# Mutating a minibinder against a DUF3303 domain-containing protein

The target is a DUF3303 domain-containing protein from Alphaproteobacteria.

Target sequence: MLFHVTHTHDYQTCMAHREEARNEFNDGFTKAAAANKVQILATYNNRGRHTRIWILEAPDYHAVDKALEPILKFGNYDIMPVSAM

Starting binder sequence: SNEEKRGYRILATIATVILEMIEEGDMDEEVVENLANMLQKIADEYGDDDLKSTVSKLVSALKSGEDPDVIKDAVSDLQAAIDEEESD

In silico complex, binder last:
Amino acid sequence: MLFHVTHTHDYQTCMAHREEARNEFNDGFTKAAAANKVQILATYNNRGRHTRIWILEAPDYHAVDKALEPILKFGNYDIMPVSAM
Amino acid sequence: SNEEKRGYRILATIATVILEMIEEGDMDEEVVENLANMLQKIADEYGDDDLKSTVSKLVSALKSGEDPDVIKDAVSDLQAAIDEEESD
Repeated sequence: MLFHVTHTHDYQTCMAHREEARNEFNDGFTKAAAANKVQILATYNNRGRHTRIWILEAPDYHAVDKALEPILKFGNYDIMPVSAM
Repeated sequence: SNEEKRGYRILATIATVILEMIEEGDMDEEVVENLANMLQKIADEYGDDDLKSTVSKLVSALKSGEDPDVIKDAVSDLQAAIDEEESD
């Protein structure tokens, strides 16, 4: 299944100027994704909106939810199942 | 292109995660297999022939359970390939 996942944060939780937090965010999600059979197909960034977007391939919604657990502290997440056109 | 740069960022992050797992002694076989599958998929989508070859060597080493030093060497080759693409 394909998922569009949006991460958002405010300026107080922004990792752009906190290298350790940024590495924890990126590395933590990548490792948790692998642990839950979630594949990261693409990543996008919109700094003006404090938004990260992933396109994921995963067995189900639960797998995506589990992959996000280590990074839930960094903001808010919207998980949307999608179809390829 | 922007798509290639986004692909390189995913590969670079996976490379860093593998090095951290080796350092911590945390080479879970299923996690390693899934990282290898992710590496291959990204290289197939975004990589040129040189990057695909470099990724394929790392994927092979990961899936065959090679010694950590062999895996580290393959990761180093991938990191160098990514840096070369960004320098041009």

Every structure and binding outcome here comes from prediction, and nothing is measured.

## E30D and L35E

With E30D and L35E in helix 2, the variant comes out far behind the starting design in the prediction. Binder L35 originally rests against target A34, while E30 only grazes target K37; the variant cannot be placed reliably on the target. A charge at a hydrophobic contact is the likelier culprit, though the pair does not isolate it. The starting design remains the running best.

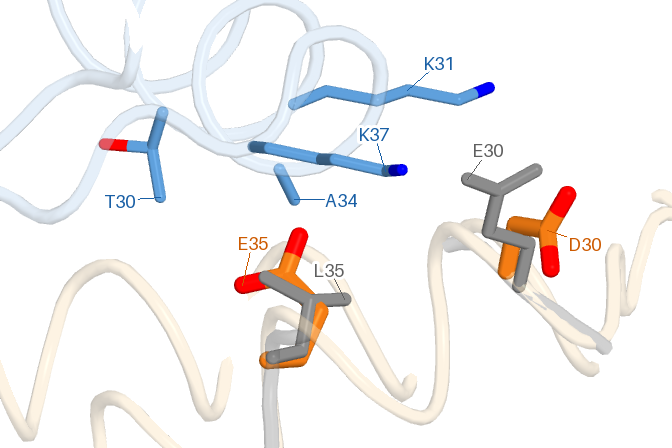
L35E and E30D are laid onto the earlier pose, with old side chains gray, new ones orange, and target T30, K31, A34 and K37 blue. In every panel, a dashed line is a polar contact in that particular model; the discussion ignores those that don't recur across predictions.

## M21I

M21I, in helix 1, weakens the modelled interaction. Methionine lies against target K31, which isoleucine hardly reaches. Lysine has a long hydrocarbon stem, and a flexible, unbranched partner probably follows it better. M21 stays.

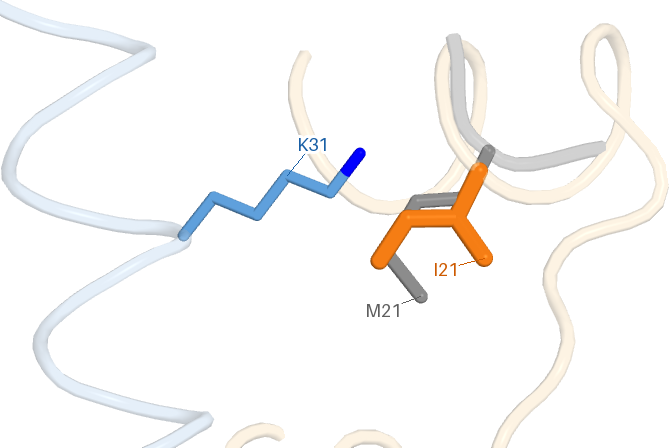
M21I is shown beside target K31.

## R9Q and T16S

The helix 1 pair R9Q and T16S outperforms the running best in silico. Binder R9 has no steady contact, and Q9 just brushes target T43. Where T16 scarcely meets target D27, S16 forms a hydrogen bond with it. A hydroxyl suits that carboxylate and may explain the gain, although neither mutation is tested alone. Both are carried forward.

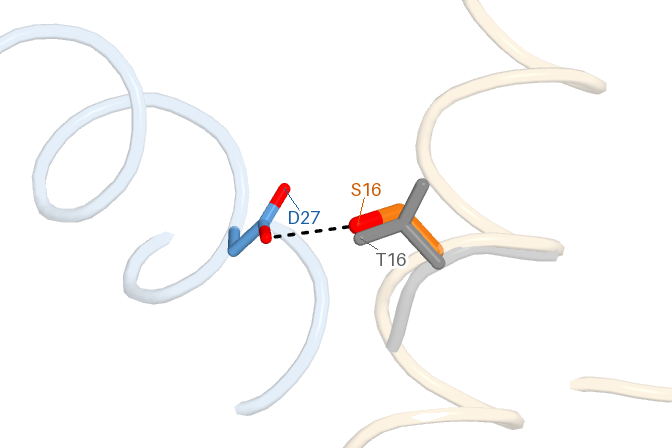
T16S is shown beside target D27.

## T13M and I42M

Combining T13M in helix 1 with I42M in helix 2 puts the variant behind in the prediction. Binder T13 sits against target N26 and T30, but M13 keeps only N26. Binder position 42 still meets target L41, while binder Y46 loses its hydrogen bond to that residue's backbone. This variant cannot separate the mutations, and neither is kept.

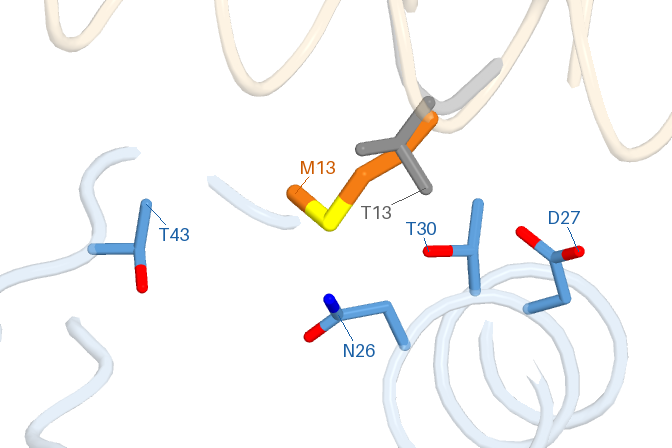
T13M appears with target N26, D27, T30 and T43.

## I10F and V17H

The modelled interaction gets much weaker with I10F and V17H, both in helix 1. In the running best, I10 nestles against target I40, A42 and T43 on a strand, and V17 against target D27, T30 and K31 on a helix. The variant has no dependable placement. Either ring could crowd a snug site, and histidine also adds polarity. Both mutations are dropped.

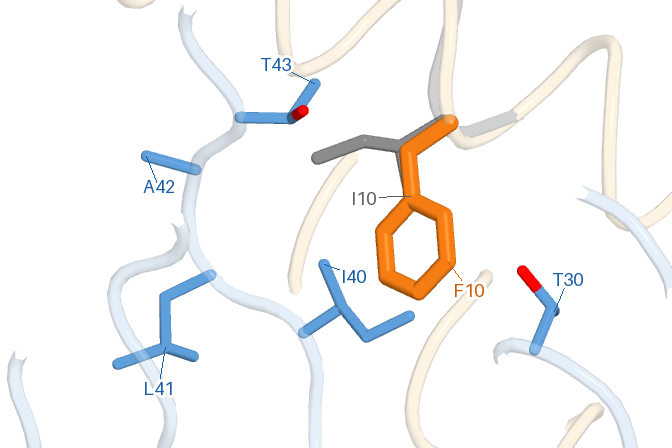
I10F is overlaid on the earlier pose with target T30, I40, L41, A42 and T43.

## T13M

On its own, T13M underperforms in silico and is set aside. Methionine again keeps target N26 and loses target T30, so the earlier setback does not require I42M. In this background, compact threonine seems to fit the target helix better.

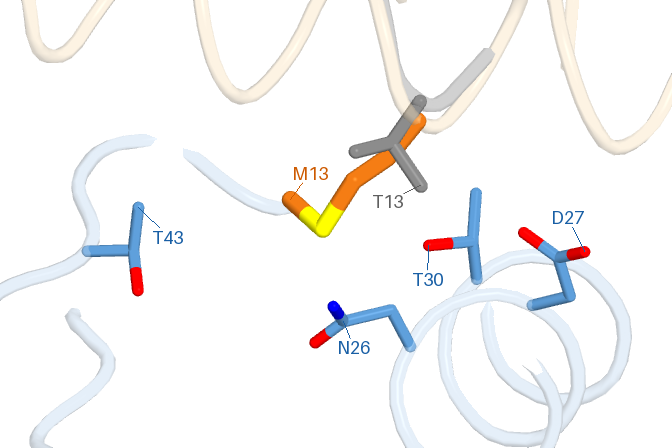
T13M is drawn near target N26, D27, T30 and T43.

## R6S

R6S, early in helix 1, comes out ahead in the prediction. Arginine leans on target T43, whereas serine hydrogen-bonds to its backbone. Binder I10 also gains contact with target L41, and binder E20 with target D27, although binder Y46 loses its backbone bond to target L41. A small polar residue plausibly lets the helix settle against the strand. R6S joins R9Q and T16S in the running best.

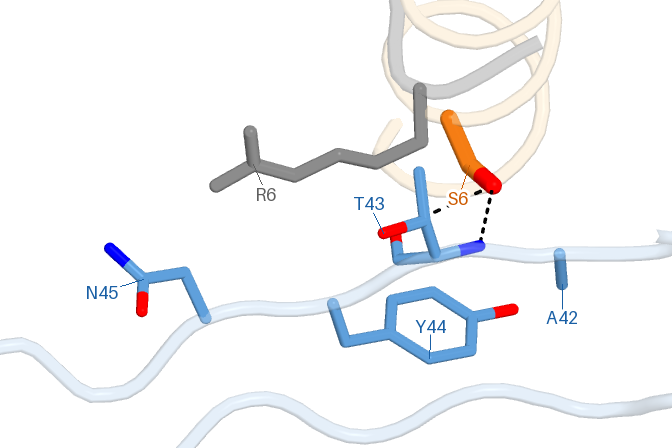
R6S is shown with target A42, T43, Y44 and N45.

## K5R and A80K

K5R in helix 1 and A80K in helix 4 leave the prediction about level. Neither position holds a steady target contact before or after, which fits the outcome. Elsewhere, binder S6 picks up target Y44 and binder I10 lets go of target L41. Neither mutation is kept.

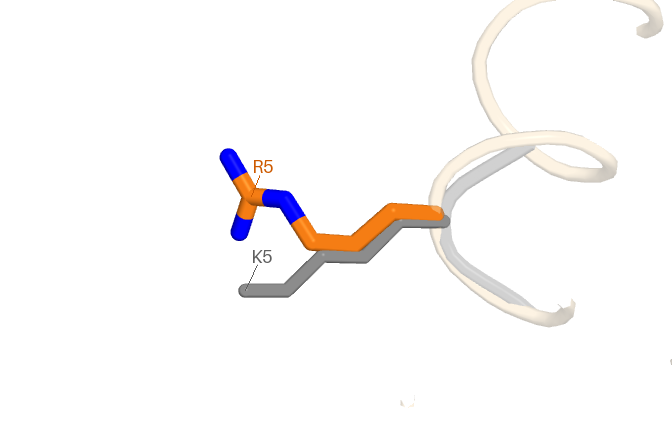
K5R is shown with no target residue close enough to draw.

## L35V

Shortening a helix 2 side chain with L35V makes the modelled interaction weaker. Leucine presses on target A34, while valine only skims it. Binder E20 and M21 also lose their packing against target D27 and K31, and the return of binder Y46's backbone bond does not compensate. Alanine projects so little that its partner probably needs leucine's reach. L35 stays.

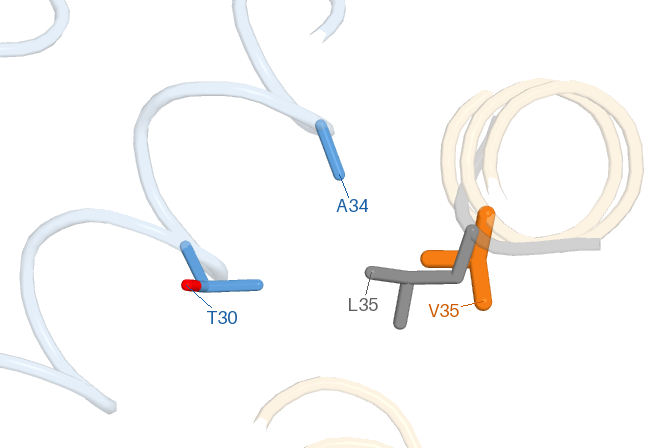
L35V appears beside target T30 and A34.

## I10V and M38T

The variant carrying I10V in helix 1 and M38T in helix 2 underperforms in silico. Binder V10 retains target I40, A42 and T43 but loses L41. Binder M38 spans target A34, Q39 and I40, whereas T38 reaches only Q39. Binder E20, M21 and I42 lose packing too, though S6 gains some. Reduced hydrophobic coverage is a reasonable explanation, with each mutation's share unknown. Both are discarded.

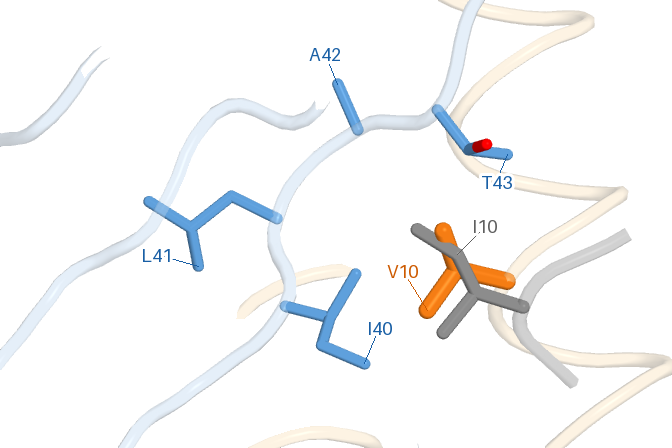
I10V is drawn with target I40, L41, A42 and T43.

## I14V

I14V, in helix 1, makes little difference to the prediction. Both side chains only graze target T30, so the missing methyl group seems dispensable. Binder T13 gains target D27, while binder M38 loses target A34 and Q39. The running best keeps I14.

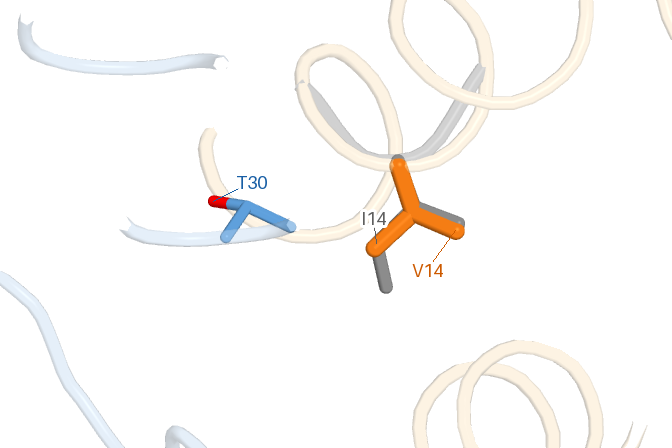
I14V is shown beside target T30.

## I14V and K41N

Pairing I14V with K41N in helix 2 roughly matches the running best in silico. Binder position 14 remains marginal, and position 41 trades packing against target L41 for a hydrogen bond to target Q39. Binder I10 loses target L41, and binder M38 loses target A34. The new bond may simply offset the lost packing, and the pair is not adopted.

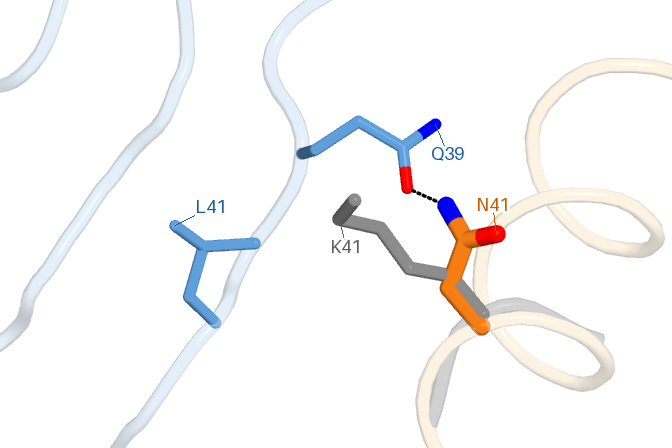
K41N appears with target Q39 and L41.

## I42M

With I42M alone, the modelled interaction holds steady. Either hydrophobic side chain covers target L41, although binder I10 slips off that residue. This supports T13M as the liability in their earlier pairing, with the caveat that the background now includes R6S. I42 is retained.

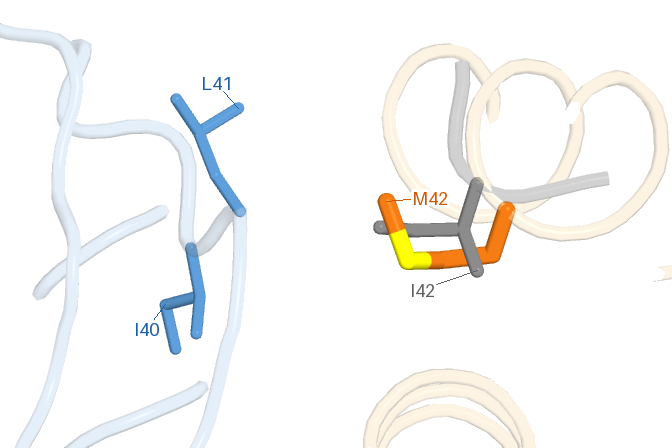
I42M is shown near target I40 and L41.

## T13M and I14V

Together, T13M and I14V come out about even in the prediction and are not kept. Binder M13 now contacts both target N26 and T30, as threonine does, and V14 still brushes T30. Binder S6 gains a little packing, while I10 and E20 lose some. Methionine thus seems tolerable when it preserves contact with target T30; whether R6S or I14V permits this is unresolved.

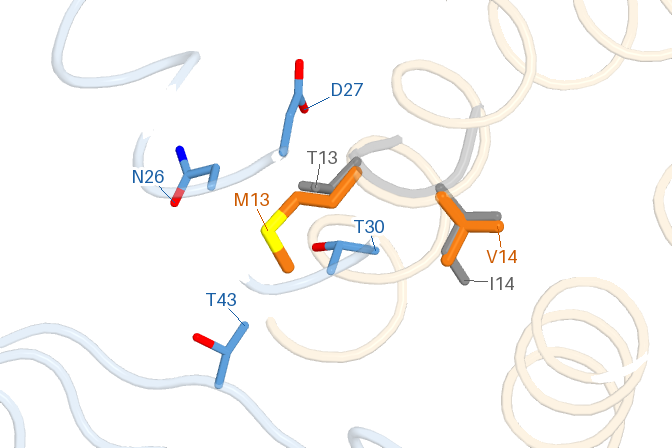
T13M and I14V are drawn with target N26, D27, T30 and T43.

## S6D

S6D falls far behind in the prediction. Serine's hydrogen bond to the target T43 backbone disappears, and aspartate hardly touches that residue. Binder I10 and E20 also lose their packing on target L41 and D27. Aspartate normally cannot donate a hydrogen bond, and its charge may be costly near backbone carbonyls, so small size alone seems insufficient. S6 stays.

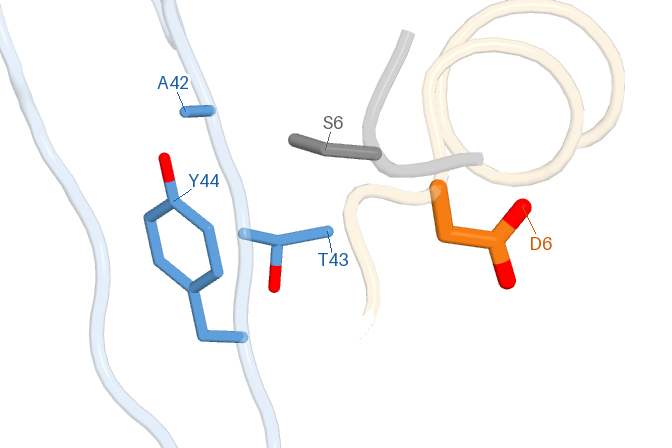
S6D appears with target A42, T43 and Y44.

## V17I and E20M

V17I and E20M, both in helix 1, greatly weaken the modelled interaction. Binder I17 keeps target D27 and T30 but loses K31. Binder M20 removes the like-charge pairing with target D27 yet finds no steady contact. Binder S16 loses its hydrogen bond to D27, and binder M21 and I10 part from target K31 and L41. Extra bulk at position 17 may displace the helix, but E20M could also contribute. Neither is carried forward.

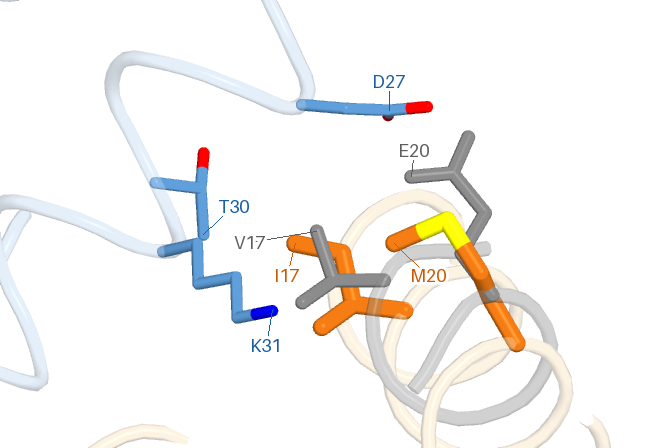
V17I and E20M are shown with target D27, T30 and K31.

## N37K

The prediction scarcely moves with N37K in helix 2. Asparagine and lysine both just skim target Q39, suggesting a peripheral position. Binder S6 adds contact with target Y44 without evident benefit, and the running best stands.

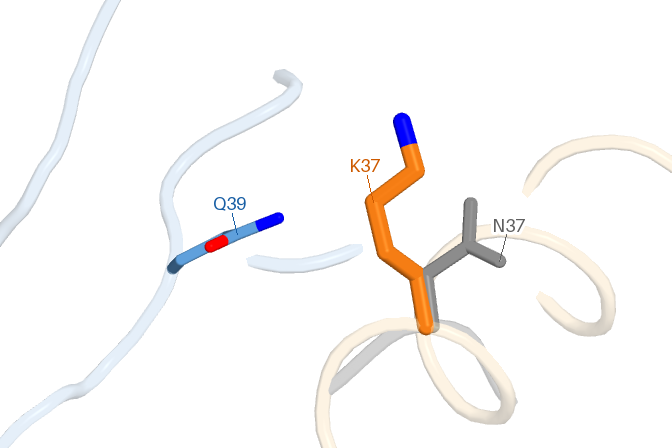
N37K is drawn beside target Q39.

## K41Y

K41Y performs on a par with the running best in silico and is not adopted. Tyrosine keeps lysine's contact with target L41 and adds target Q39, while binder I10 and E20 lose packing on target L41 and D27. As with asparagine here, a local gain accompanies losses elsewhere.

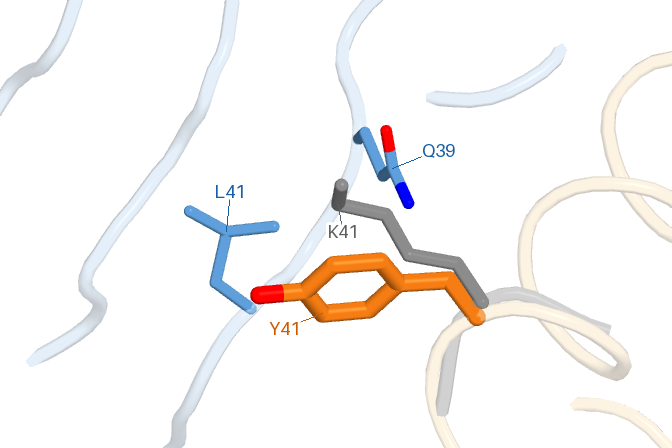
K41Y appears with target Q39 and L41.

## E3Q

E3Q, near the start of helix 1, leaves the modelled interaction essentially unchanged. Both residues barely reach target Y44, so this charge seems unimportant. Binder Y46 regains its bond to the target L41 backbone, again without an advantage. E3 is retained.

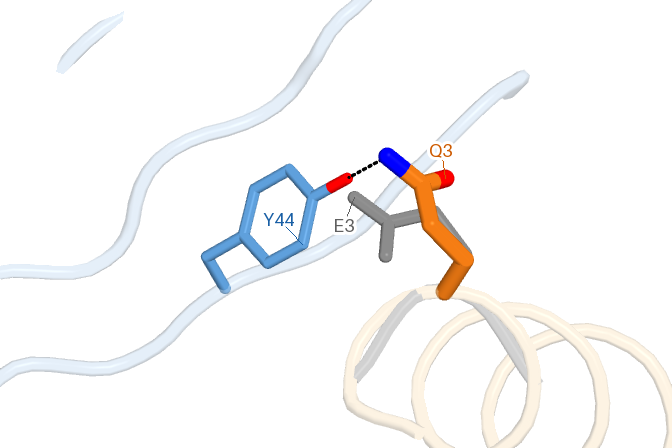
E3Q is shown beside target Y44.

## The overall best: R6S, R9Q and T16S

The overall best carries R6S, R9Q and T16S. It comes out far ahead of the starting design in the prediction, with a confidently modelled interface.

Final binder sequence: SNEEKSGYQILATIASVILEMIEEGDMDEEVVENLANMLQKIADEYGDDDLKSTVSKLVSALKSGEDPDVIKDAVSDLQAAIDEEESD

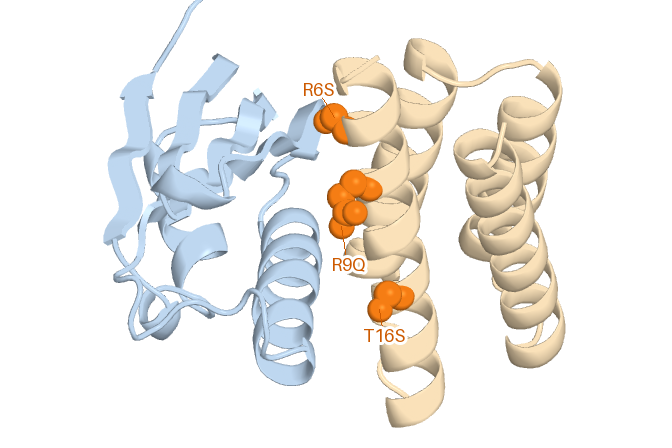
The final complex shows the target in pale blue and the binder in pale orange, with the R6S, R9Q and T16S side chains as orange spheres.

## What this target wants from a binder

The predictions favor hydrophobic packing across the target's helix and strand, flanked by small hydrogen-bonding residues. On binder helix 1, S6 bonds to the target T43 backbone, and S16, introduced together with Q9, bonds to target D27. Between them, aliphatic I10 covers target I40 through T43, and compact T13 meets target N26 and T30. Further along, small V17 and flexible M21 lie against target K31, which also forms a salt bridge with binder D26.

On binder helix 2, the predictions favor hydrophobic reach: L35 and M38 against target A34, and isoleucine or methionine at position 42 against target L41. Binder N34 bonds to the target A34 backbone, though its importance is untested. Binder positions 3, 5, 14, 37, 41 and 80 tolerate the mutations tried.

The predictions disfavor aspartate at binder position 6 and shorter, branched replacements at 21 and 35. Paired mutations also caution, less specifically, against charge at 35, rings at 10 and 17, trimming 10 and 38, and V17I with E20M.